The starting design is an antibody Fv, a paired heavy and light variable domain, set against a bacterial hexapeptide-repeat transferase. It has no well-defined seat on this target, so none of its initial contacts can be trusted. All structures and outcomes here are computed, and none has been confirmed by experiment.

Target sequence: MKKSVLTGPDNYFSLYDHCYTDTDKPIIIQGAYKLNNNGHDEMIIGEGSWIGTHCAIIGDVHIGKHCVVAANSVVTKDIPDYCVVAGAPAKIIKKYDFETKEWIRNK

Starting Fv: VH: QVQLVQSGAEVKKPGASVKVSCKASGYTSTDYNIHWVRQAPGQRLEWMGWILIKSGIARYSQKFQDRVTITRDTSTTTAYMELSSLRSEDTAVYYCALPPASSSITALAIWGQGTMVTVSS VL: DIVMTQSPDSLAVSLGERATINCKSSQSLDYGGILSDFLAWYQQKPGQPPNLLIYWASTRASGVPDRFSGSGSGTDFTLTISSLQAEDVAVYYCHQNGGWPWTFGGGTKVEIK

Predicted complex (target, then binder):
């Protein structure tokens, strides 16, 4: 079982508690991922994703590529590619629109 | 309609603890969070922390980490905030609040009526 | 902590006139245009809890009159009351909820001149 953490290019921020983001390397997080039982064997954070400070990514969560997790968020469910999420529980607040090249509010 | 009703005012001595309750009604699921925010007289609002009702996971502002405990009871739809080792500076109105139901909005739209906690010798 | 600085501390405005309240964050809330949406404005009247006016910097909450508008991004944000009404006498707070911890401005008291 393995987990990967990837960060967005050109940005730096710190990971506290159960979260960490590195622009160049995946992070594998063990020990907490089974709490949600999302149907995976591991926690994965996709390439280019950016995790804010003091987030909790808990359980067998797959976070897609190029996501943004706002600070102080708790992620317990899978997140599709190119999403901004926030809150506890974290909810999708924006999705990237490839036609307009903009982040569009989700609702 | 979601409503938050808090427990009544408290008068405490320094060194004691206080536990404020916040009962939520009108929610149809347990998949939400409750935040605690206080306001000393004439001062700005101060965020203390939150709890995810479904899991019981709580997070605290660093300022309060050592003295605050936030809990919940899902059977009564009630959240609790306990602040220990009270000081006169803890005299404030304590609010519970949450974002709108079924929404991606994270701003605090729904507020309890507030609980005045007075700490005096 | 992200410090939210409001100006002015108090503001006296004649009925029907425009009131403008500024809020400045000590750090950018605009991670490439993504996170400025975590700026909110609240109105608070004496003895009452705060009332959400604006979220996502510029979106009015349900039931909030059109005279309230929010603008700004990055570090500089503005709440405007286009035509002040008597019921708008209150203290107004900005709030960032995109960083950790969540922090509020010091407030701006709005009064009738």
């Amino acid at each position: 079982m393995k987990k990967s953490v990837l960060t967005g290019p050109d940005n730096y921020f710190s990971l506290y508690d159960h979260c960490y983001t590195d622009t160049d390397k995946p992070i594998i997080i063990q020990g907490a991922y089974k709490l949600n039982n999302n149907g995976h064997d591991e926690m994965i954070i996709g390439e280019g994703s950016w995790i804010g400070t003091h987030c909790a990514i808990i359980g067998d969560v797959h976070i897609g590529k190029h996501c943004v997790v706002a600070a102080n968020s708790v992620v317990t469910k899978d997140i599709p590619d190119y999403c901004v999420v926030a809150g506890a529980p974290a909810k999708i607040i924006k999705k990237y629109d490839f036609e307009t090249k903009e982040w569009i509010r989700n609702k | 309609q979601v409503q938050l009703v808090q427990s009544g005012a408290e008068v405490k001595k320094p060194g004691a603890s206080v536990k404020v309750s916040c009962k939520a009604s009108g929610y149809t699921s347990t998949d939400y969070n409750i935040h605690w925010v206080r306001q000393a007289p004439g001062q700005r609002l101060e965020w203390m922390g939150w709890i995810l009702i479904k899991s019981g996971i709580a997070r605290y502002s660093q300022k309060f980490q050592d003295r605050v405990t936030i809990t919940r009871d899902t059977s009564t739809t009630t959240a609790y905030m306990e602040l220990s080792s009270l000081r006169s500076e803890d005299t404030a109105v304590y609010y519970c609040a949450l974002p709108p139901a079924s929404s991606s909005i994270t701003a605090l739209a729904i507020w309890g009526q507030g609980t005045m906690v007075t700490v005096s010798s | 902590d992200i410090v939210m600085t409001q100006s002015p501390d108090s503001l006296a405005v004649s009925l029907g006139e425009r009131a403008t309240i500024n809020c400045k964050s000590s750090q950018s809330l605009d991670y490439g245009g993504i996170l400025s949406d975590f700026l909110a404005w609240y109105q608070q009247k004496p003895g009452q809890p705060p009332n959400l006016l604006i979220y996502w910097a510029s979106t009015r909450a349900s039931g909030v009159p059109d005279r309230f508008s929010g603008s700004g991004s990055g570090t500089d944000f503005t709440l405007t009351i286009s035509s002040l009404q008597a019921e708008d006498v209150a203290v107004y707070y900005c709030h960032q909820n995109g960083g950790w911890p969540w922090t509020f401005g010091g407030g701006t008291k709005v009064e009738i001149k």

Binder residues carry the prefix H: for the heavy chain or L: for the light chain, and target residues have no prefix. Numbering runs sequentially along each chain. Each candidate is built from and compared with the parent, the best design so far.

## Candidate 1: H:D31R

H:D31R reverses a charge in CDR-H1, where the aspartate has no reliable partner yet. The candidate comes out behind in the prediction. Its placement remains uncertain, so contacts cannot explain the loss, and the starting design stays the parent.

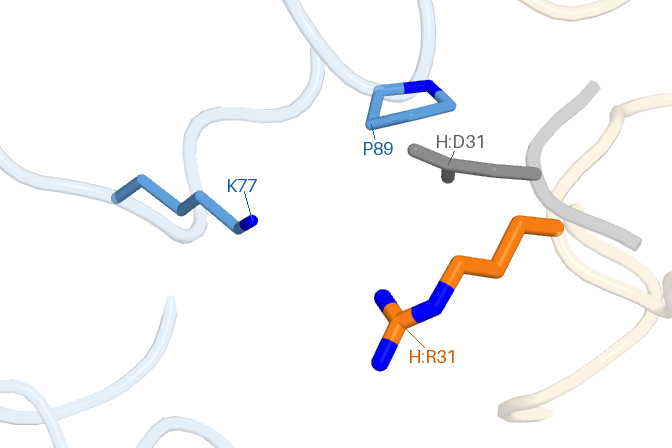
H:D31R is shown with target K77 and P89, with the old side chain in gray, the new one in orange and target residues in blue. Each close-up shows one of several predicted models, with close polar atoms joined by dashes; some don't hold up in repeat predictions, and the text doesn't count them.

## Candidate 2: H:W50T/L:W102H

H:W50T/L:W102H replaces tryptophans in CDR-H2 and CDR-L3 with smaller, more polar residues. Neither tryptophan has an established contact. Predicted affinity falls, and the pair is dropped. The Fv still finds no settled position. Losing broad aromatic surfaces may be costly, but the two substitutions cannot be judged separately.

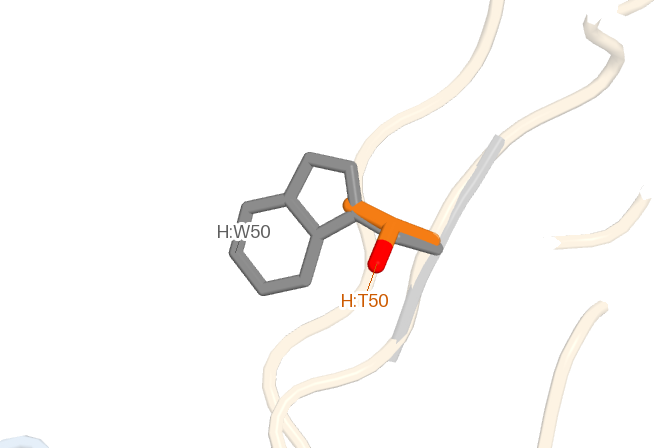
H:W50T is shown with the old binder laid onto the new pose and no target residue near enough to draw.

## Candidate 3: L:G98E

L:G98E puts an acidic side chain on a CDR-L3 glycine whose partners are undefined. It is predicted to impair binding and is not kept. No dependable binding geometry emerges. Glycine allows backbone shapes that glutamate disfavors, which might matter in this loop.

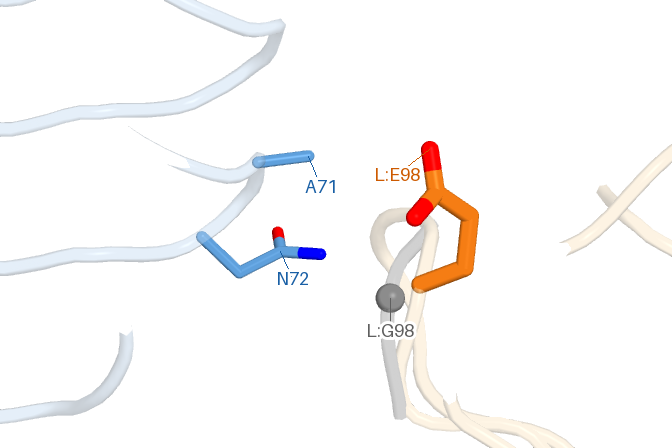
L:G98E is shown near target A71 and N72, with the old binder laid onto the new pose.

## Candidate 4: H:S103Q

H:S103Q lengthens a small polar residue in CDR-H3, again one with no assignable contacts. This substitution is expected to reduce affinity, so the parent is unchanged. The complex is still too uncertain to suggest a structural reason.

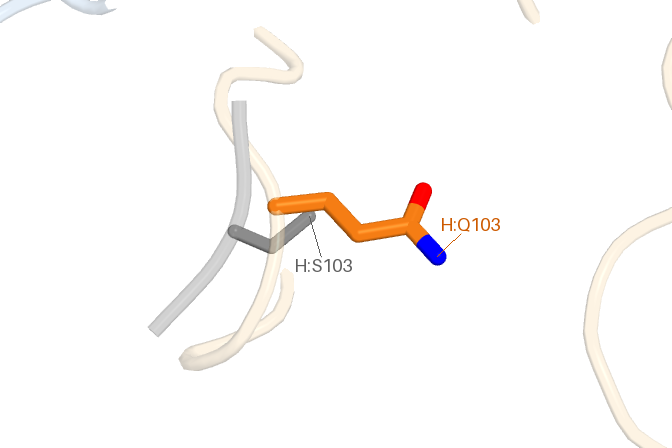
H:S103Q is shown with the old binder laid onto the new pose and no target residue within drawing range.

## Candidate 5: H:S104D

H:S104D adds a negative charge to CDR-H3, at a serine with no known partner. Predicted affinity rises, and the candidate becomes the parent. The Fv now takes up a defined position, with the aspartate lying against K107, the last residue of the target sequence, and forming a salt bridge to it. This part of the target is rich in lysines, so an acidic loop plausibly helps to orient the binder.

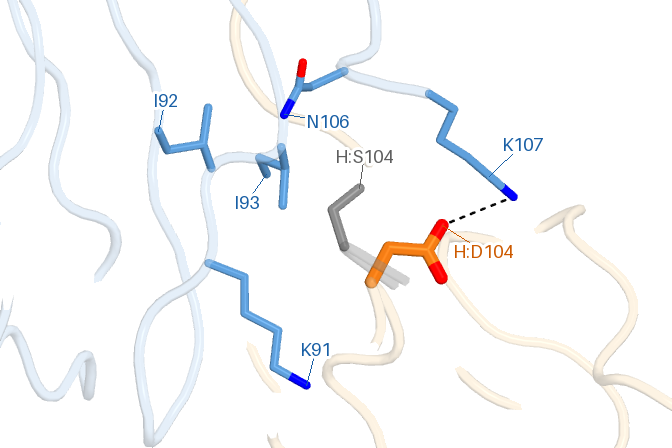
H:S104D is shown with target K91, I92, I93, N106 and K107.

## Candidate 6: H:L52Y

H:L52Y enlarges a CDR-H2 leucine that only grazes I58, V74 and T76. The substitution is predicted to improve binding and is carried forward. Tyrosine rests against I58, in a strand, and T76, in a loop. Its longer, flat side chain probably fills space that leucine leaves open. The gain comes despite the loss of hydrogen bonds from H:R59 to the C55 backbone and from L:W100 to H54.

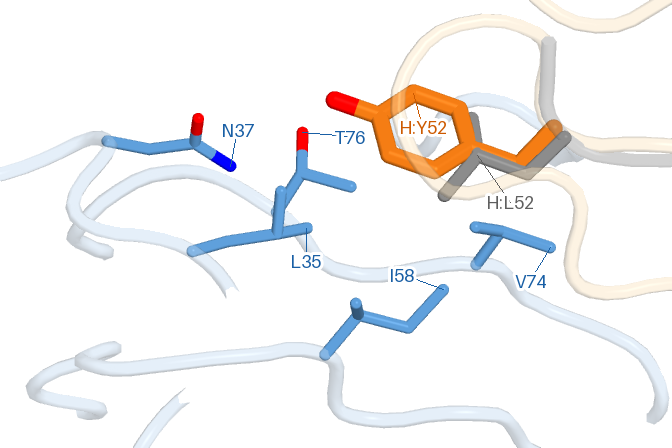
H:L52Y is shown with target L35, N37, I58, V74 and T76.

## Candidate 7: H:N33L

In CDR-H1, H:N33L replaces a polar amide lying against A88 and P89 with a hydrocarbon of similar size. The candidate comes out ahead in the prediction and takes over as parent. Leucine keeps those contacts and adds V74. These loop residues have nonpolar side chains, so leucine likely suits them better than an amide with hydrogen bonds to satisfy.

The surrounding interface shifts too. H:P99 meets P89, and the backbones of L:G98 and L:G99 form hydrogen bonds to N72. Meanwhile H:W50 loses its hydrogen bond to N72, and L:F38 leaves I93.

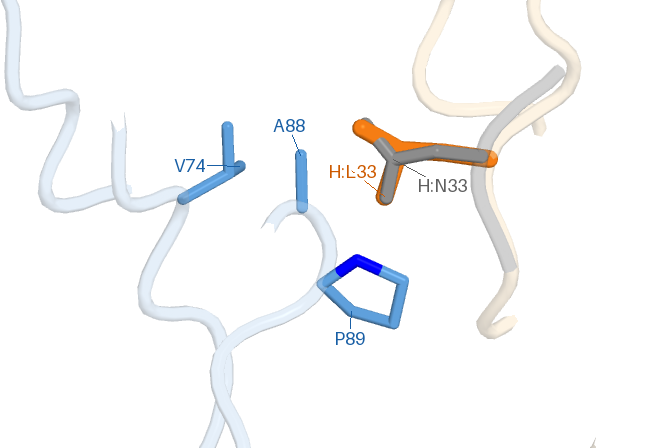
H:N33L is shown with target V74, A88 and P89.

## Candidate 8: H:L33I

H:L33I moves the branch point of the side chain that now covers V74, A88 and P89. Predicted affinity is essentially unchanged, and the parent keeps its leucine. Isoleucine covers the same patch, while L:F38 regains I93 and L:L35 loses V68. Taken with the asparagine result, this suggests that nonpolar character matters more here than exact shape.

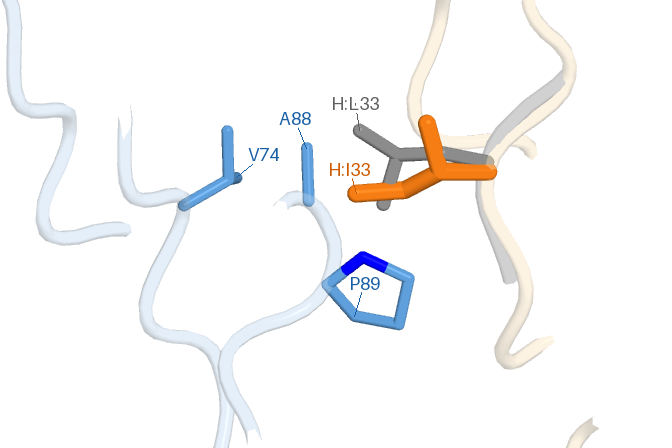
H:L33I is shown with target V74, A88 and P89.

## Candidate 9: H:S103I/H:I105E

H:S103I/H:I105E changes both neighbors of H:D104 in CDR-H3. The serine brushes K91, I92 and N106, and the isoleucine hydrogen-bonds to K91 through its backbone. Predicted affinity falls sharply, and the pair is discarded.

The new isoleucine still skims K91 and I92, though not N106, and the glutamate preserves the backbone bond. Such modest contact changes do not explain so large a loss. A branched side chain or a second adjacent acid might disturb the loop, but neither substitution is tested alone.

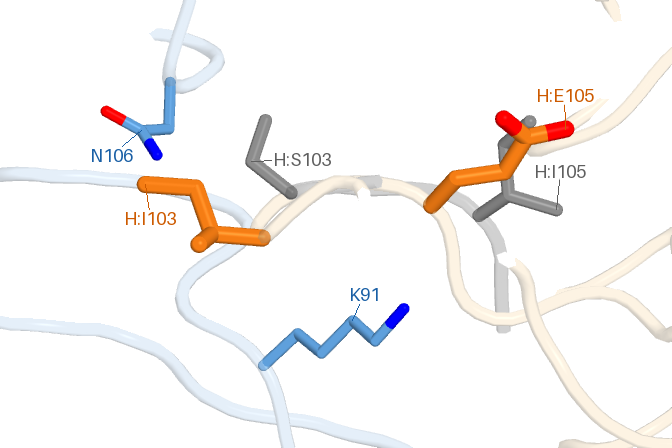
H:S103I/H:I105E is shown with target K91 and N106.

## Candidate 10: H:S55T

H:S55T adds a methyl group to a CDR-H2 serine that sits against D10 and L35. The candidate finishes about level with the parent in the prediction, so serine stays. Threonine retains the L35 contact and loses D10, which suggests that touching D10 contributes little.

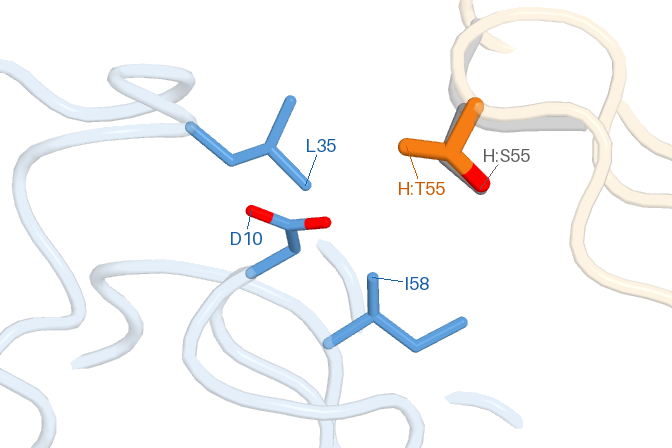
H:S55T is shown with target D10, L35 and I58.

## Candidate 11: H:H35L

H:H35L removes a CDR-H1 histidine that hydrogen-bonds to the backbone of A88. Predicted affinity decreases, and the histidine is retained. Leucine makes no lasting contact with the target. The hydrogen bond from H:R59 to S14 also disappears, as do the contacts of H:P99 with P89 and H:T106 with K91.

The likely lesson is that one target residue can call for two kinds of chemistry. A88 accepts nonpolar packing from H:L33, but its backbone needs a polar partner that leucine cannot supply.

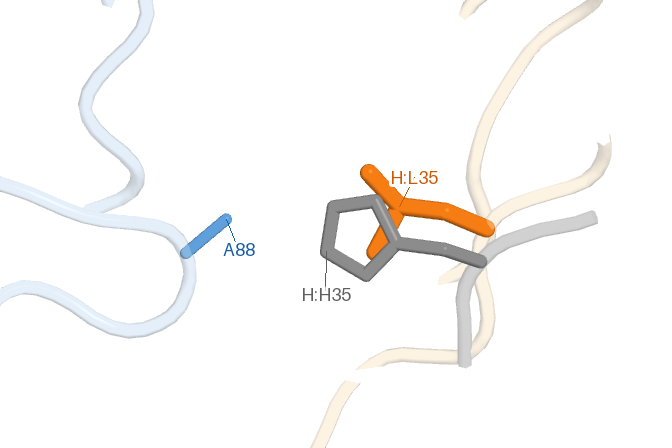
H:H35L is shown with target A88.

## Candidate 12: L:G32D/L:N97E

L:G32D/L:N97E introduces acids into CDR-L1 and CDR-L3. The glycine has no persistent target contact, and the asparagine hydrogen-bonds to N72 through its backbone. Together the substitutions are expected to enhance affinity, and both enter the parent.

The aspartate also stays clear of the target, and the glutamate keeps the backbone bond. L:F38 regains I93, while H:R59 loses its bond to S14 and H:T106 leaves K91. These contacts offer no clear explanation. Longer-range attraction to the target's basic residues is possible, and neither substitution can take the credit alone.

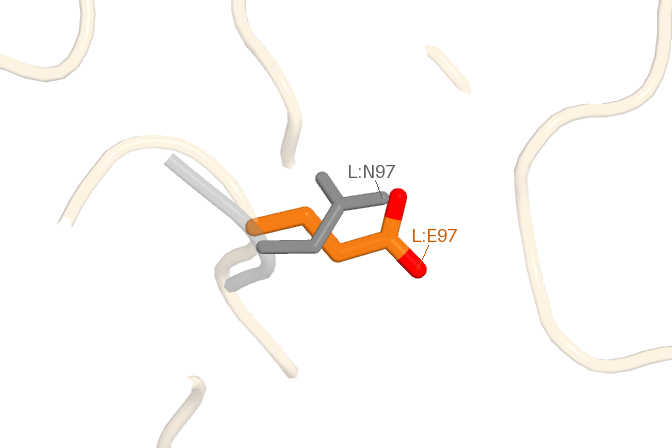
L:N97E is shown with no target residue close enough to draw.

## Candidate 13: L:F38I

L:F38I trims a CDR-L1 aromatic ring that spans A70, A86 and I93. Predicted affinity holds roughly steady, and the phenylalanine remains. Isoleucine reaches only I93, and the backbone bond from L:E97 to N72 is lost. Neither that bond nor the ring's extra coverage appears essential.

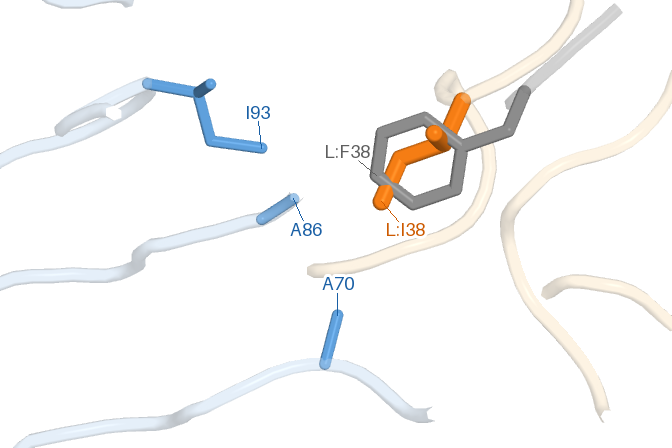
L:F38I is shown with target A70, A86 and I93.

## Candidate 14: L:D37M

L:D37M swaps a CDR-L1 aspartate that makes no regular target contact for a flexible, nonpolar side chain. The prediction shows no clear change in binding, and the substitution is not adopted. Methionine lies against K94, and L:Y31 picks up V68 and A70, but L:F38 loses A86 and I93. The gains and losses may simply cancel.

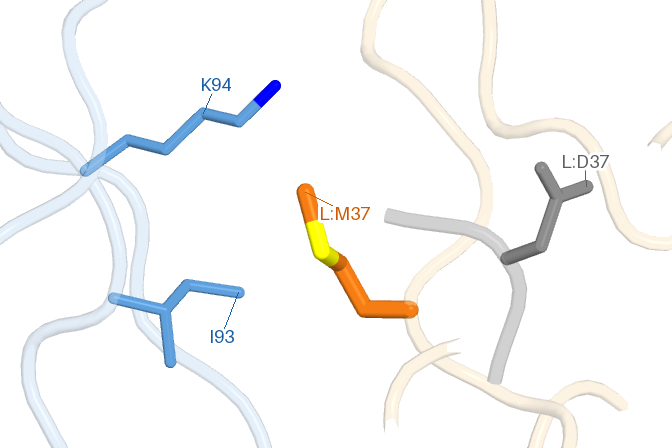
L:D37M is shown with target I93 and K94.

## The resulting design

The best design is candidate 12, which carries H:N33L/H:L52Y/H:S104D/L:G32D/L:N97E. It comes out far ahead of the start in the prediction, and its interface is modelled with confidence.

Final Fv: VH: QVQLVQSGAEVKKPGASVKVSCKASGYTSTDYLIHWVRQAPGQRLEWMGWIYIKSGIARYSQKFQDRVTITRDTSTTTAYMELSSLRSEDTAVYYCALPPASSDITALAIWGQGTMVTVSS VL: DIVMTQSPDSLAVSLGERATINCKSSQSLDYDGILSDFLAWYQQKPGQPPNLLIYWASTRASGVPDRFSGSGSGTDFTLTISSLQAEDVAVYYCHQEGGWPWTFGGGTKVEIK

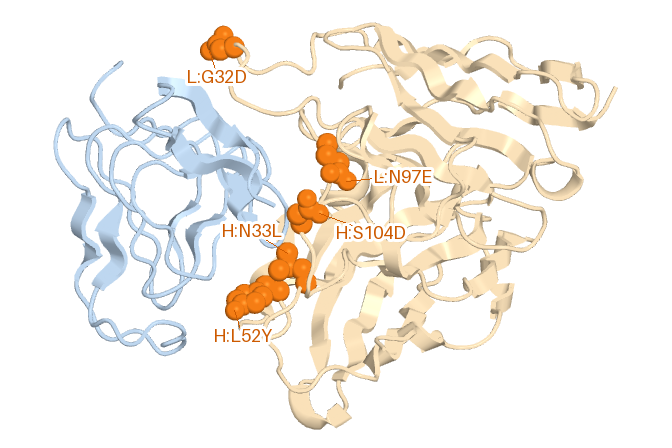
The whole final complex is shown with the target in pale blue, the binder in pale orange and side chains that differ from the start as orange spheres.

## What the target wants

The predictions favor nonpolar cover for V74, A88 and P89, from leucine or isoleucine at heavy position 33, beside H:H35 and its hydrogen bond to the A88 backbone. They favor tyrosine at heavy position 52, which lies against I58 and T76 and, in the final model, hydrogen-bonds to N37.

The final model also shows what the less explored positions supply. H:W50 covers A56 and V74, L:L35 covers V68, A70 and V84, and L:W56 meets I93 and R105. L:W100 and L:W102 lie against N72. Backbone hydrogen bonds tie CDR-H3 to K91 and CDR-L3 to N72.

Acidic residues are favored selectively. H:D31 forms a salt bridge with K77, which may explain why arginine fares worse there. H:S104D helps when introduced, although its bridge to K107 is not among the final contacts, and L:G32D/L:N97E is supported only as a pair.

The predictions tolerate threonine at heavy position 55, methionine at light position 37 and isoleucine at light position 38. They argue against H:H35L and, most strongly, H:S103I/H:I105E. On weaker evidence, gathered before the Fv has a defined position, they also disfavor H:D31R, H:S103Q, L:G98E and the joint loss of H:W50 and L:W102.